# Fitting a nanobody to a barstar-domain protein

A tryptophan in a helix, just ahead of a glycine-rich loop, marked the binding site on this target, a barstar (barnase inhibitor) domain-containing protein from Actinomycetes. Nothing was measured experimentally: all structures and binding effects were computational predictions.

Target sequence: MSEREYFACLGRRPGMFVGTASSFHQLTAFLTGYDQHAMRHGGQGLTGWHEWLVGGRGRSCNHAWPGQVLHIALPEGWNNIADLPPKDEKHAIKVLFQLLDEFAAEREASPGAQNSD

Starting nanobody: QVQLVETGGGLVQPGGSLRLSCTASGFLFFIYRMHWVRQAPGKGLEWLSSINGYGNDISYADSVKGRFTISRDNAKNTLYLQMNSLQPDDTAVYFCARGSRFSGGDSFAYWGQGTQVTVSS

Here is the predicted structure of the unmutated complex.
């Protein structure tokens, strides 16, 4: 199963991975743990994800990657990442998985652009 | 799947104008820098212009500056190129391309099929 296929599975049925009706905050915590496990075991994880979310131009703000996703999904702003209004949360989750899919596809298509060992 | 479809090419007299469109689907259009490039007969690709996702950072090649105008409509997932004062040397196939979001983001993995522009008397 490719990383891109894995992200698609997670996005389709998040309750199977986090055990309840999934919030944006729970899914970003799960993905952070996924990435930390990959780093310990030589997996790819979310390598390049923060750079991709910022667009390769350095940071315009100090947000960690969940905040960068919310910048894209909720350009009008948000108050509490752990307690989004239901409509905003559903939208943010949809955008998260659209972004993960596009990131994974671009990372796979650009192996020469990521000449890091 | 990523799709980019260029339209609006055709035959035009010298000094004339054309407006090219590029309709995008299969990706979050508004987050990507978009580009216009062209290929004249028997020549390599020539970069013409780019525009960022928000539409507030625009660049032009010197060869088209002042004559061509890039724009985008994110609600319609469409990129535009308004071409004025066309000359025979502008005859080419015109392509839109999606920029990469990684460092060095001017490499173009995704292209349209192109639209032919012919400028002749």
């Amino acid at each position: 199963m490719s990383e891109r296929e894995y992200f698609a599975c997670l996005g389709r049925r998040p309750g199977m991975f986090v055990g309840t009706a999934s919030s944006f905050h729970q899914l970003t915590a799960f993905l952070t743990g996924y990435d930390q496990h990959a780093m310990r075991h030589g997996g790819q994880g979310l390598t390049g994800w923060h750079e991709w979310l910022v667009g390769g131009r350095g940071r315009s703000c100090n947000h960690a990657w969940p905040g960068q996703v919310l910048h894209i999904a909720l350009p009008e702003g948000w108050n509490n990442i752990a307690d989004l209004p239901p409509k905003d949360e559903k939208h943010a989750i949809k955008v998260l998985f659209q972004l993960l899919d596009e990131f994974a596809a671009e990372r796979e298509a650009s192996p020469g652009a990521q000449n890091s060992d | 799947q990523v799709q980019l479809v260029e339209t609006g090419g055709g035959l035009v007299q010298p000094g004339g104008s054309l407006r090219l469109s590029c309709t995008a689907s299969g990706f979050l259009f508004f987050i990507y820098r978009m580009h216009w490039v062209r290929q004249a007969p028997g020549k390599g690709l020539e970069w013409l212009s780019s525009i960022n996702g928000y539409g507030n950072d625009i660049s032009y090649a010197d060869s088209v500056k002042g004559r061509f105008t890039i724009s985008r409509d994110n609600a319609k997932n469409t990129l535009y190129l308004q071409m004025n004062s066309l000359q025979p040397d502008d005859t080419a196939v015109y392509f839109c391309a999606r920029g990469s979001r990684f460092s060095g983001g001017d490499s173009f993995a995704y292209w349209g099929q192109g639209t032919q522009v012919t400028v002749s008397s």

Residues were numbered sequentially along each chain, not by an antibody scheme. Of the nanobody's binding loops, CDR1 lay near target Ile72 and Glu102, CDR2 near target Arg57, and CDR3 against the tryptophan, target Trp52. Each mutant was made from and compared with the best nanobody so far, called the template.

## Mutant 1: Phe27Arg + Leu28Val

What Phe27Arg + Leu28Val did was reduce predicted binding. In CDR1, Arg27 formed a salt bridge with target Asp101, whereas phenylalanine had only grazed the target. The shorter Val28 still touched target Glu102, but lost leucine's backbone hydrogen bond to it and the packing against target Gln98 and Leu99. These losses may have outweighed the gains here and nearby, although neither substitution was tested alone. The template stayed.

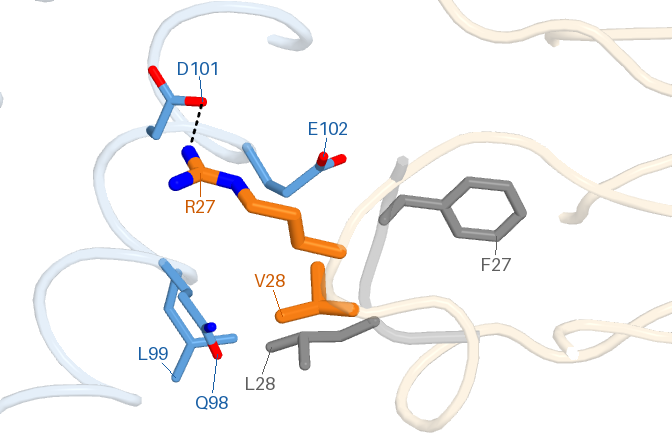
Phe27Arg + Leu28Val, with old side chains in gray, new ones in orange, and target Gln98, Leu99, Asp101 and Glu102 in blue. In every panel, a dashed line is a polar contact in that particular model; a bond that most other predictions lack is treated as absent in the text.

## Mutant 2: Arg33Glu + Arg101Ser

Arg33Glu + Arg101Ser seemed to hurt modelled binding badly and was discarded. In CDR1, Arg33 had sat near the like charge of target Arg57, so reversing it might have helped. In CDR3, however, Arg101 had lain against target Trp52 and hydrogen-bonded to the backbone of target Trp52 and Leu53. Serine probably lacked that reach, but no reliable complex emerged, and the two effects could not be separated.

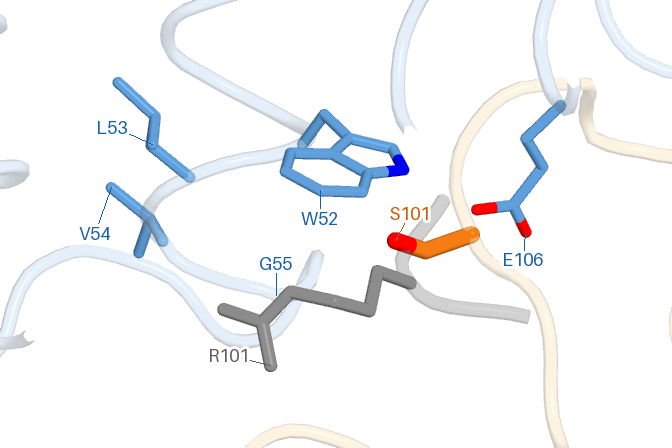
Arg101Ser, with the mutant laid onto the template's pose, beside target Trp52, Leu53, Gly55 and Glu106.

## Mutant 3: Ser103Leu

Following Ser103Leu, predicted affinity decreased. This CDR3 serine had hydrogen-bonded to target Glu51 through both side chain and backbone. Leucine, which has no hydroxyl, made neither bond and rested against target Gly56, apparently a poor exchange. Serine was retained.

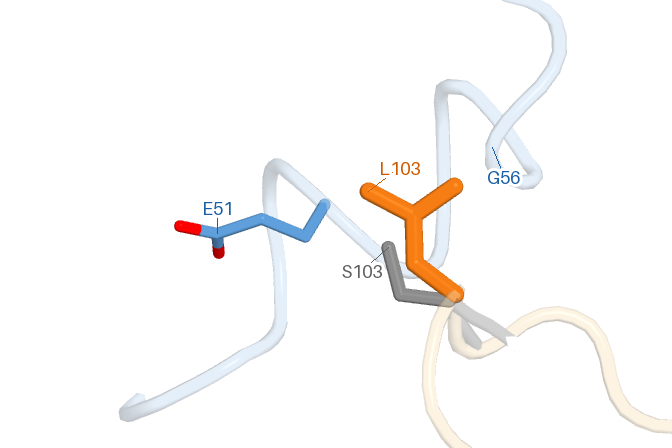
Ser103Leu beside target Glu51 and Gly56.

## Mutant 4: Arg101Lys

The effect of Arg101Lys was to boost predicted binding. Lysine kept the positive charge and the backbone hydrogen bond to target Glu106. Its side chain bonded to the backbone of target Trp52 and Gly55, rather than Trp52 and Leu53. In CDR1, Ile31 gained packing against target Arg57 and Ile72, and Arg33 paired its backbone with that of target Gly56. Lysine's compact tip may have let the loops settle closer. This mutant became the template.

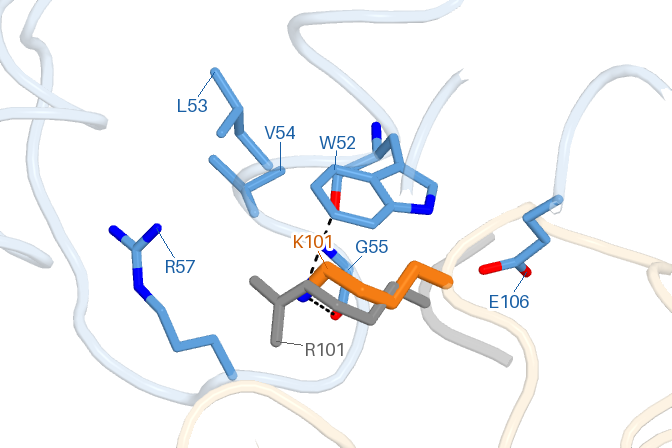
Arg101Lys among target Trp52, Leu53, Gly55, Arg57 and Glu106.

## Mutant 5: Phe27Met

Phe27Met appeared to harm computed binding and was dropped. Both side chains at this CDR1 position merely brushed target Gln98 and Glu102, and binder Ser103 even gained a hydrogen bond to target Glu51. The contacts did not explain the decline.

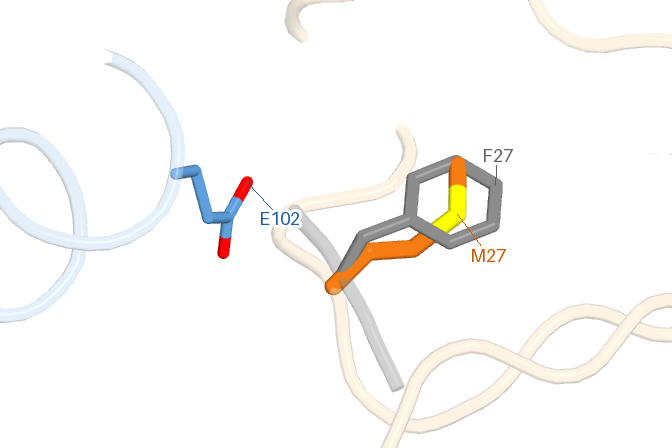
Phe27Met near target Glu102.

## Mutant 6: Ile31Asn

Relative to the template, predicted affinity fell sharply after Ile31Asn. The CDR1 isoleucine had nestled against target Arg57 and Ile72, whereas asparagine made only glancing contacts. A polar amide was presumably a poor partner for isoleucine and the hydrocarbon stem of arginine. The template was unchanged.

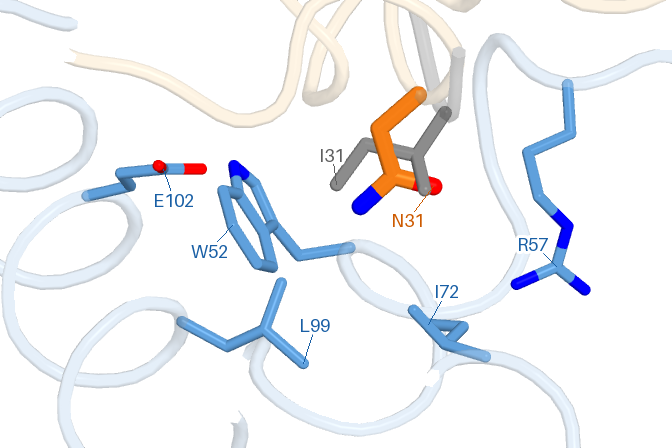
Ile31Asn among target Trp52, Arg57, Ile72 and Leu99.

## Mutant 7: Ser103Arg

Ser103Arg basically left predicted binding as it was. In this template, the CDR3 serine held target Glu51 only through its backbone, and arginine preserved that bond. Since leucine had lost it in the earlier template, the backbone bond may have mattered more than the hydroxyl. Arginine was not adopted.

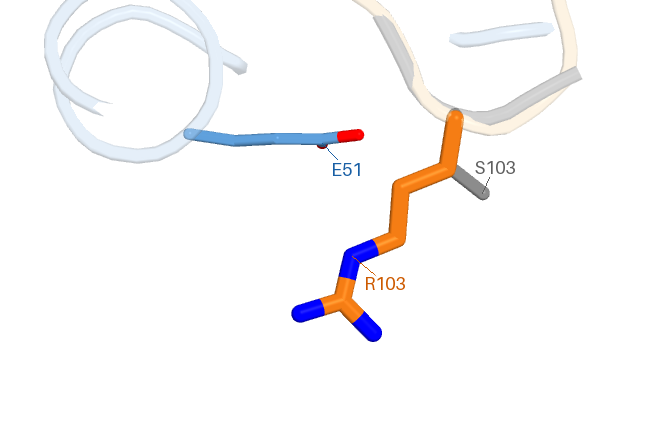
Ser103Arg beside target Glu51.

## Mutant 8: Tyr32Thr

Tyr32Thr looked very damaging to modelled binding and was set aside. The CDR1 tyrosine had hydrogen-bonded to target Glu102. Threonine also carries a hydroxyl, but probably too near the backbone to span the gap. This remained an inference, because the mutant could not be placed confidently.

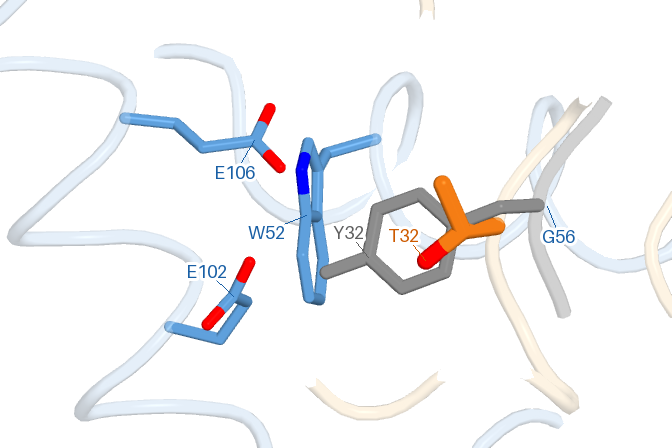
Tyr32Thr with target Trp52, Gly56, Glu102 and Glu106.

## Mutant 9: Lys101Arg + Asp106Gly

Computed affinity declined with Lys101Arg + Asp106Gly, both in CDR3. Binder position 106 had no lasting target contact before or after. Arginine returned to its earlier hydrogen bonds, while binder Arg33 and Gly53 lost their backbone bonds to target Gly56. This agreed with the preference for lysine in mutant 4, although added flexibility from glycine could also have contributed. Neither substitution was kept.

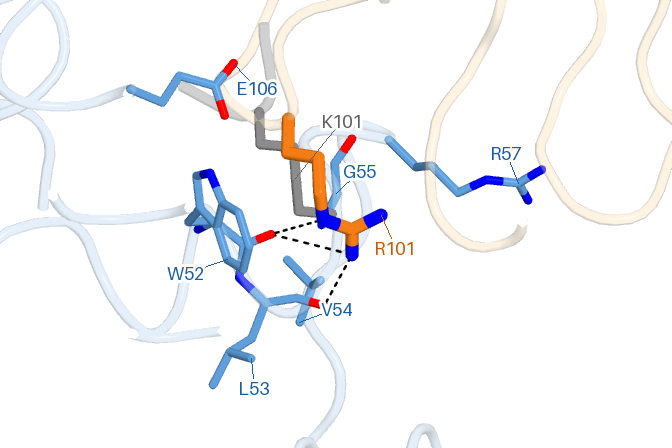
Lys101Arg among target Trp52, Leu53, Gly55 and Glu106.

## Mutant 10: Ile31Tyr + Phe102Asn

What Ile31Tyr + Phe102Asn did was greatly reduce predicted binding. In CDR3, Phe102 had sat among target Gly48, Trp52, Phe103, Glu106 and Arg107. Asparagine removed that aromatic surface, while tyrosine added bulk where CDR1 met target Ile72. Either could have explained the absence of a dependable complex, and the pair was rejected.

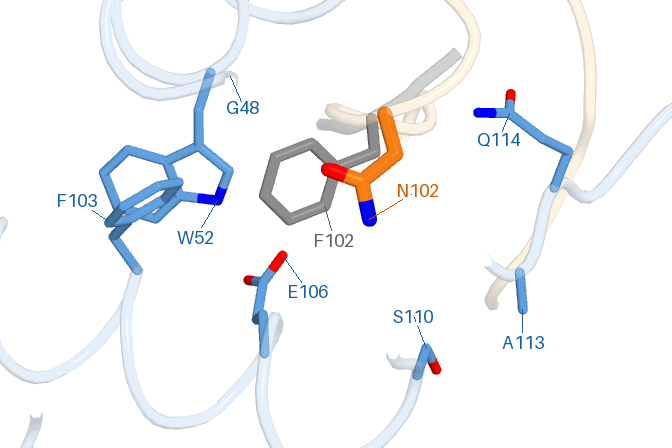
Phe102Asn among target Gly48, Trp52, Phe103 and Glu106.

## Mutant 11: Ile31Gln + Asn52Ser

Ile31Gln + Asn52Ser seemed to hurt computed binding severely, and the template stood. No convincing binding arrangement was found. Because Asn52 in CDR2 had only skimmed target Gly56 to Gly58, suspicion fell on the polar replacement for binder Ile31, as in mutant 6, though the pairing prevented a firm assignment.

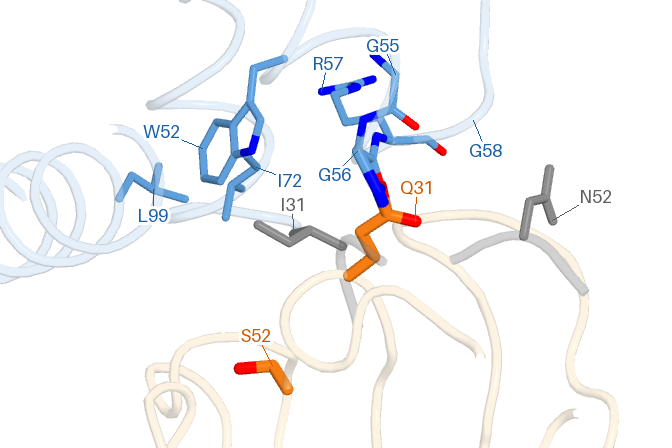
Ile31Gln + Asn52Ser with target Trp52, Gly56, Arg57, Gly58 and Ile72.

## Mutant 12: Ser100Lys

Expected affinity dropped steeply following Ser100Lys. The CDR3 serine had hydrogen-bonded to target Glu106. Lysine might have offered a salt bridge, but the nanobody adopted a different pose in which it found no steady partner. The position perhaps had room only for a small side chain, and serine stayed.

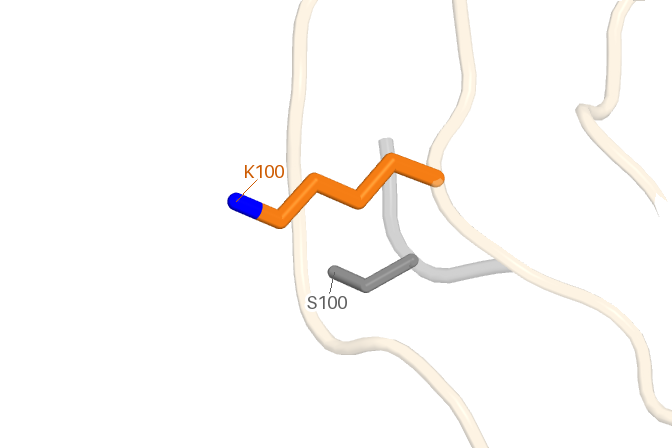
Ser100Lys, with the template laid onto the new pose and no target residue close enough to be drawn.

## Mutant 13: Ile31Trp

The result of Ile31Trp was much weaker predicted binding. Tryptophan is largely hydrophobic, yet it gave no trustworthy complex. Its rings were probably too large for the space beside target Arg57 and Ile72, suggesting that shape mattered at this CDR1 position as well as polarity. Isoleucine remained.

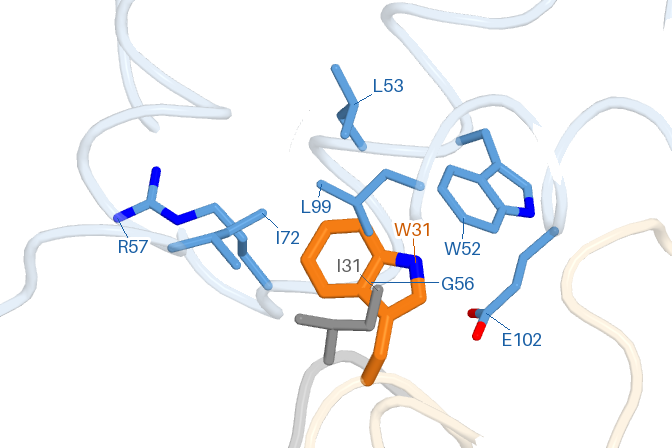
Ile31Trp among target Trp52, Arg57, Ile72 and Leu99.

## Mutant 14: Asn52Thr + Asn56Asp

Asn52Thr + Asn56Asp seemed to help modelled binding. In CDR2, Thr52 packed against target Gly56 and Gly58, which asparagine had scarcely reached. Binder Asp56 lay against target Gly58 and hydrogen-bonded to the backbone of target Arg59, replacing asparagine's bond to the Gly58 backbone. Branched threonine plausibly fitted the exposed glycines, and a negative charge may have suited this arginine-bearing loop. Neither could be credited alone, and both entered the template.

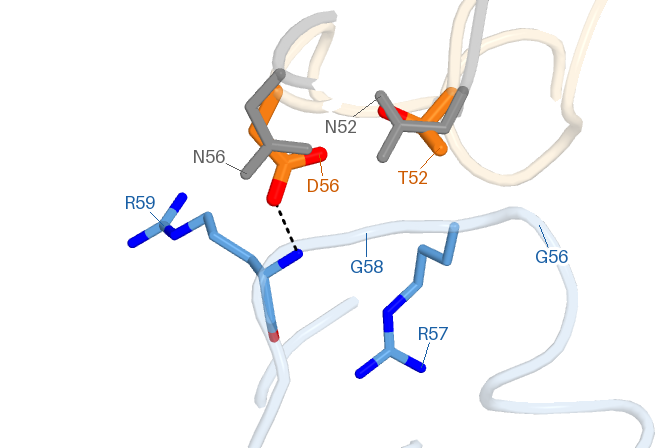
Asn52Thr + Asn56Asp along target Gly56, Arg57, Gly58 and Arg59.

## Mutant 15: Gly53Trp

Against the new template, predicted affinity decreased greatly with Gly53Trp. The CDR2 glycine had made backbone-to-backbone bonds with target Gly56 and Arg57. Tryptophan spread across target Val54 to Arg57 and Ile72, but lost the bond to Arg57, and binder Ile31, Arg33 and Thr52 each gave up a contact with that loop. Despite the new contacts, its bulk apparently disturbed a close backbone fit. Glycine was kept.

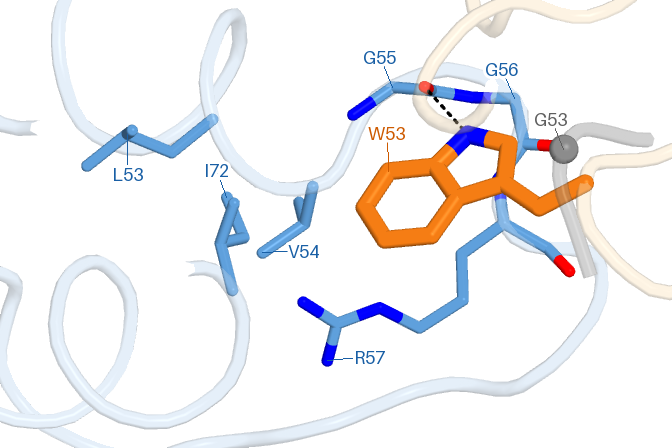
Gly53Trp beside target Val54, Gly55, Gly56, Arg57 and Ile72.

## Mutant 16: Gly105Tyr

Gly105Tyr left computed binding essentially unchanged. Unlike glycine, the CDR3 tyrosine reached target Gly112, touching it and bonding to its backbone, while binder Ser103 gained hydrogen bonds to target Glu51. Why these contacts brought no benefit was unclear, and the substitution was not carried forward.

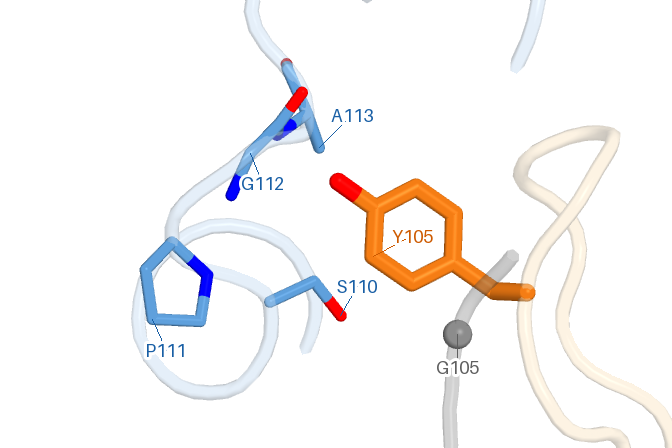
Gly105Tyr near target Ser110, Pro111, Gly112 and Ala113.

## The final design and the target's preferences

The best design was mutant 14, which carried Asn52Thr + Asn56Asp + Arg101Lys. It was predicted to bind far better than the starting nanobody, with a confidently modelled interface.

Final nanobody: QVQLVETGGGLVQPGGSLRLSCTASGFLFFIYRMHWVRQAPGKGLEWLSSITGYGDDISYADSVKGRFTISRDNAKNTLYLQMNSLQPDDTAVYFCARGSKFSGGDSFAYWGQGTQVTVSS

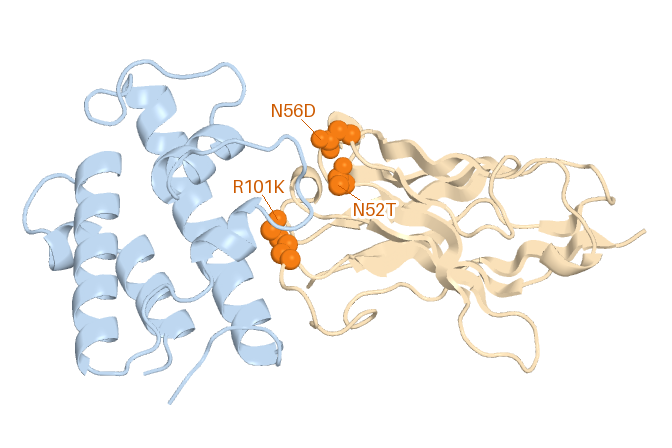
The final complex, with the target pale blue, the nanobody pale orange, and the side chains of Asn52Thr + Asn56Asp + Arg101Lys as orange spheres.

In CDR3, the predictions favored a small hydrogen-bonding residue at 100 for target Glu106, lysine at 101 for the backbone around target Trp52, and probably an aromatic ring at 102 against target Trp52 and Phe103. In CDR1, they favored keeping Phe27 and Leu28, a medium-sized hydrophobic residue at 31 for target Ile72, and a tyrosine at 32 to reach target Glu102. In CDR2, they favored Thr52 together with Asp56, and glycine at 53 for backbone pairing with the target loop.

The predictions argued against polar or oversized residues at binder position 31, a short side chain at 32, bulk at 53 or 100, and leucine at 103. Overall, they favored a close fit along target Trp52 to Arg59 over simply adding contacts.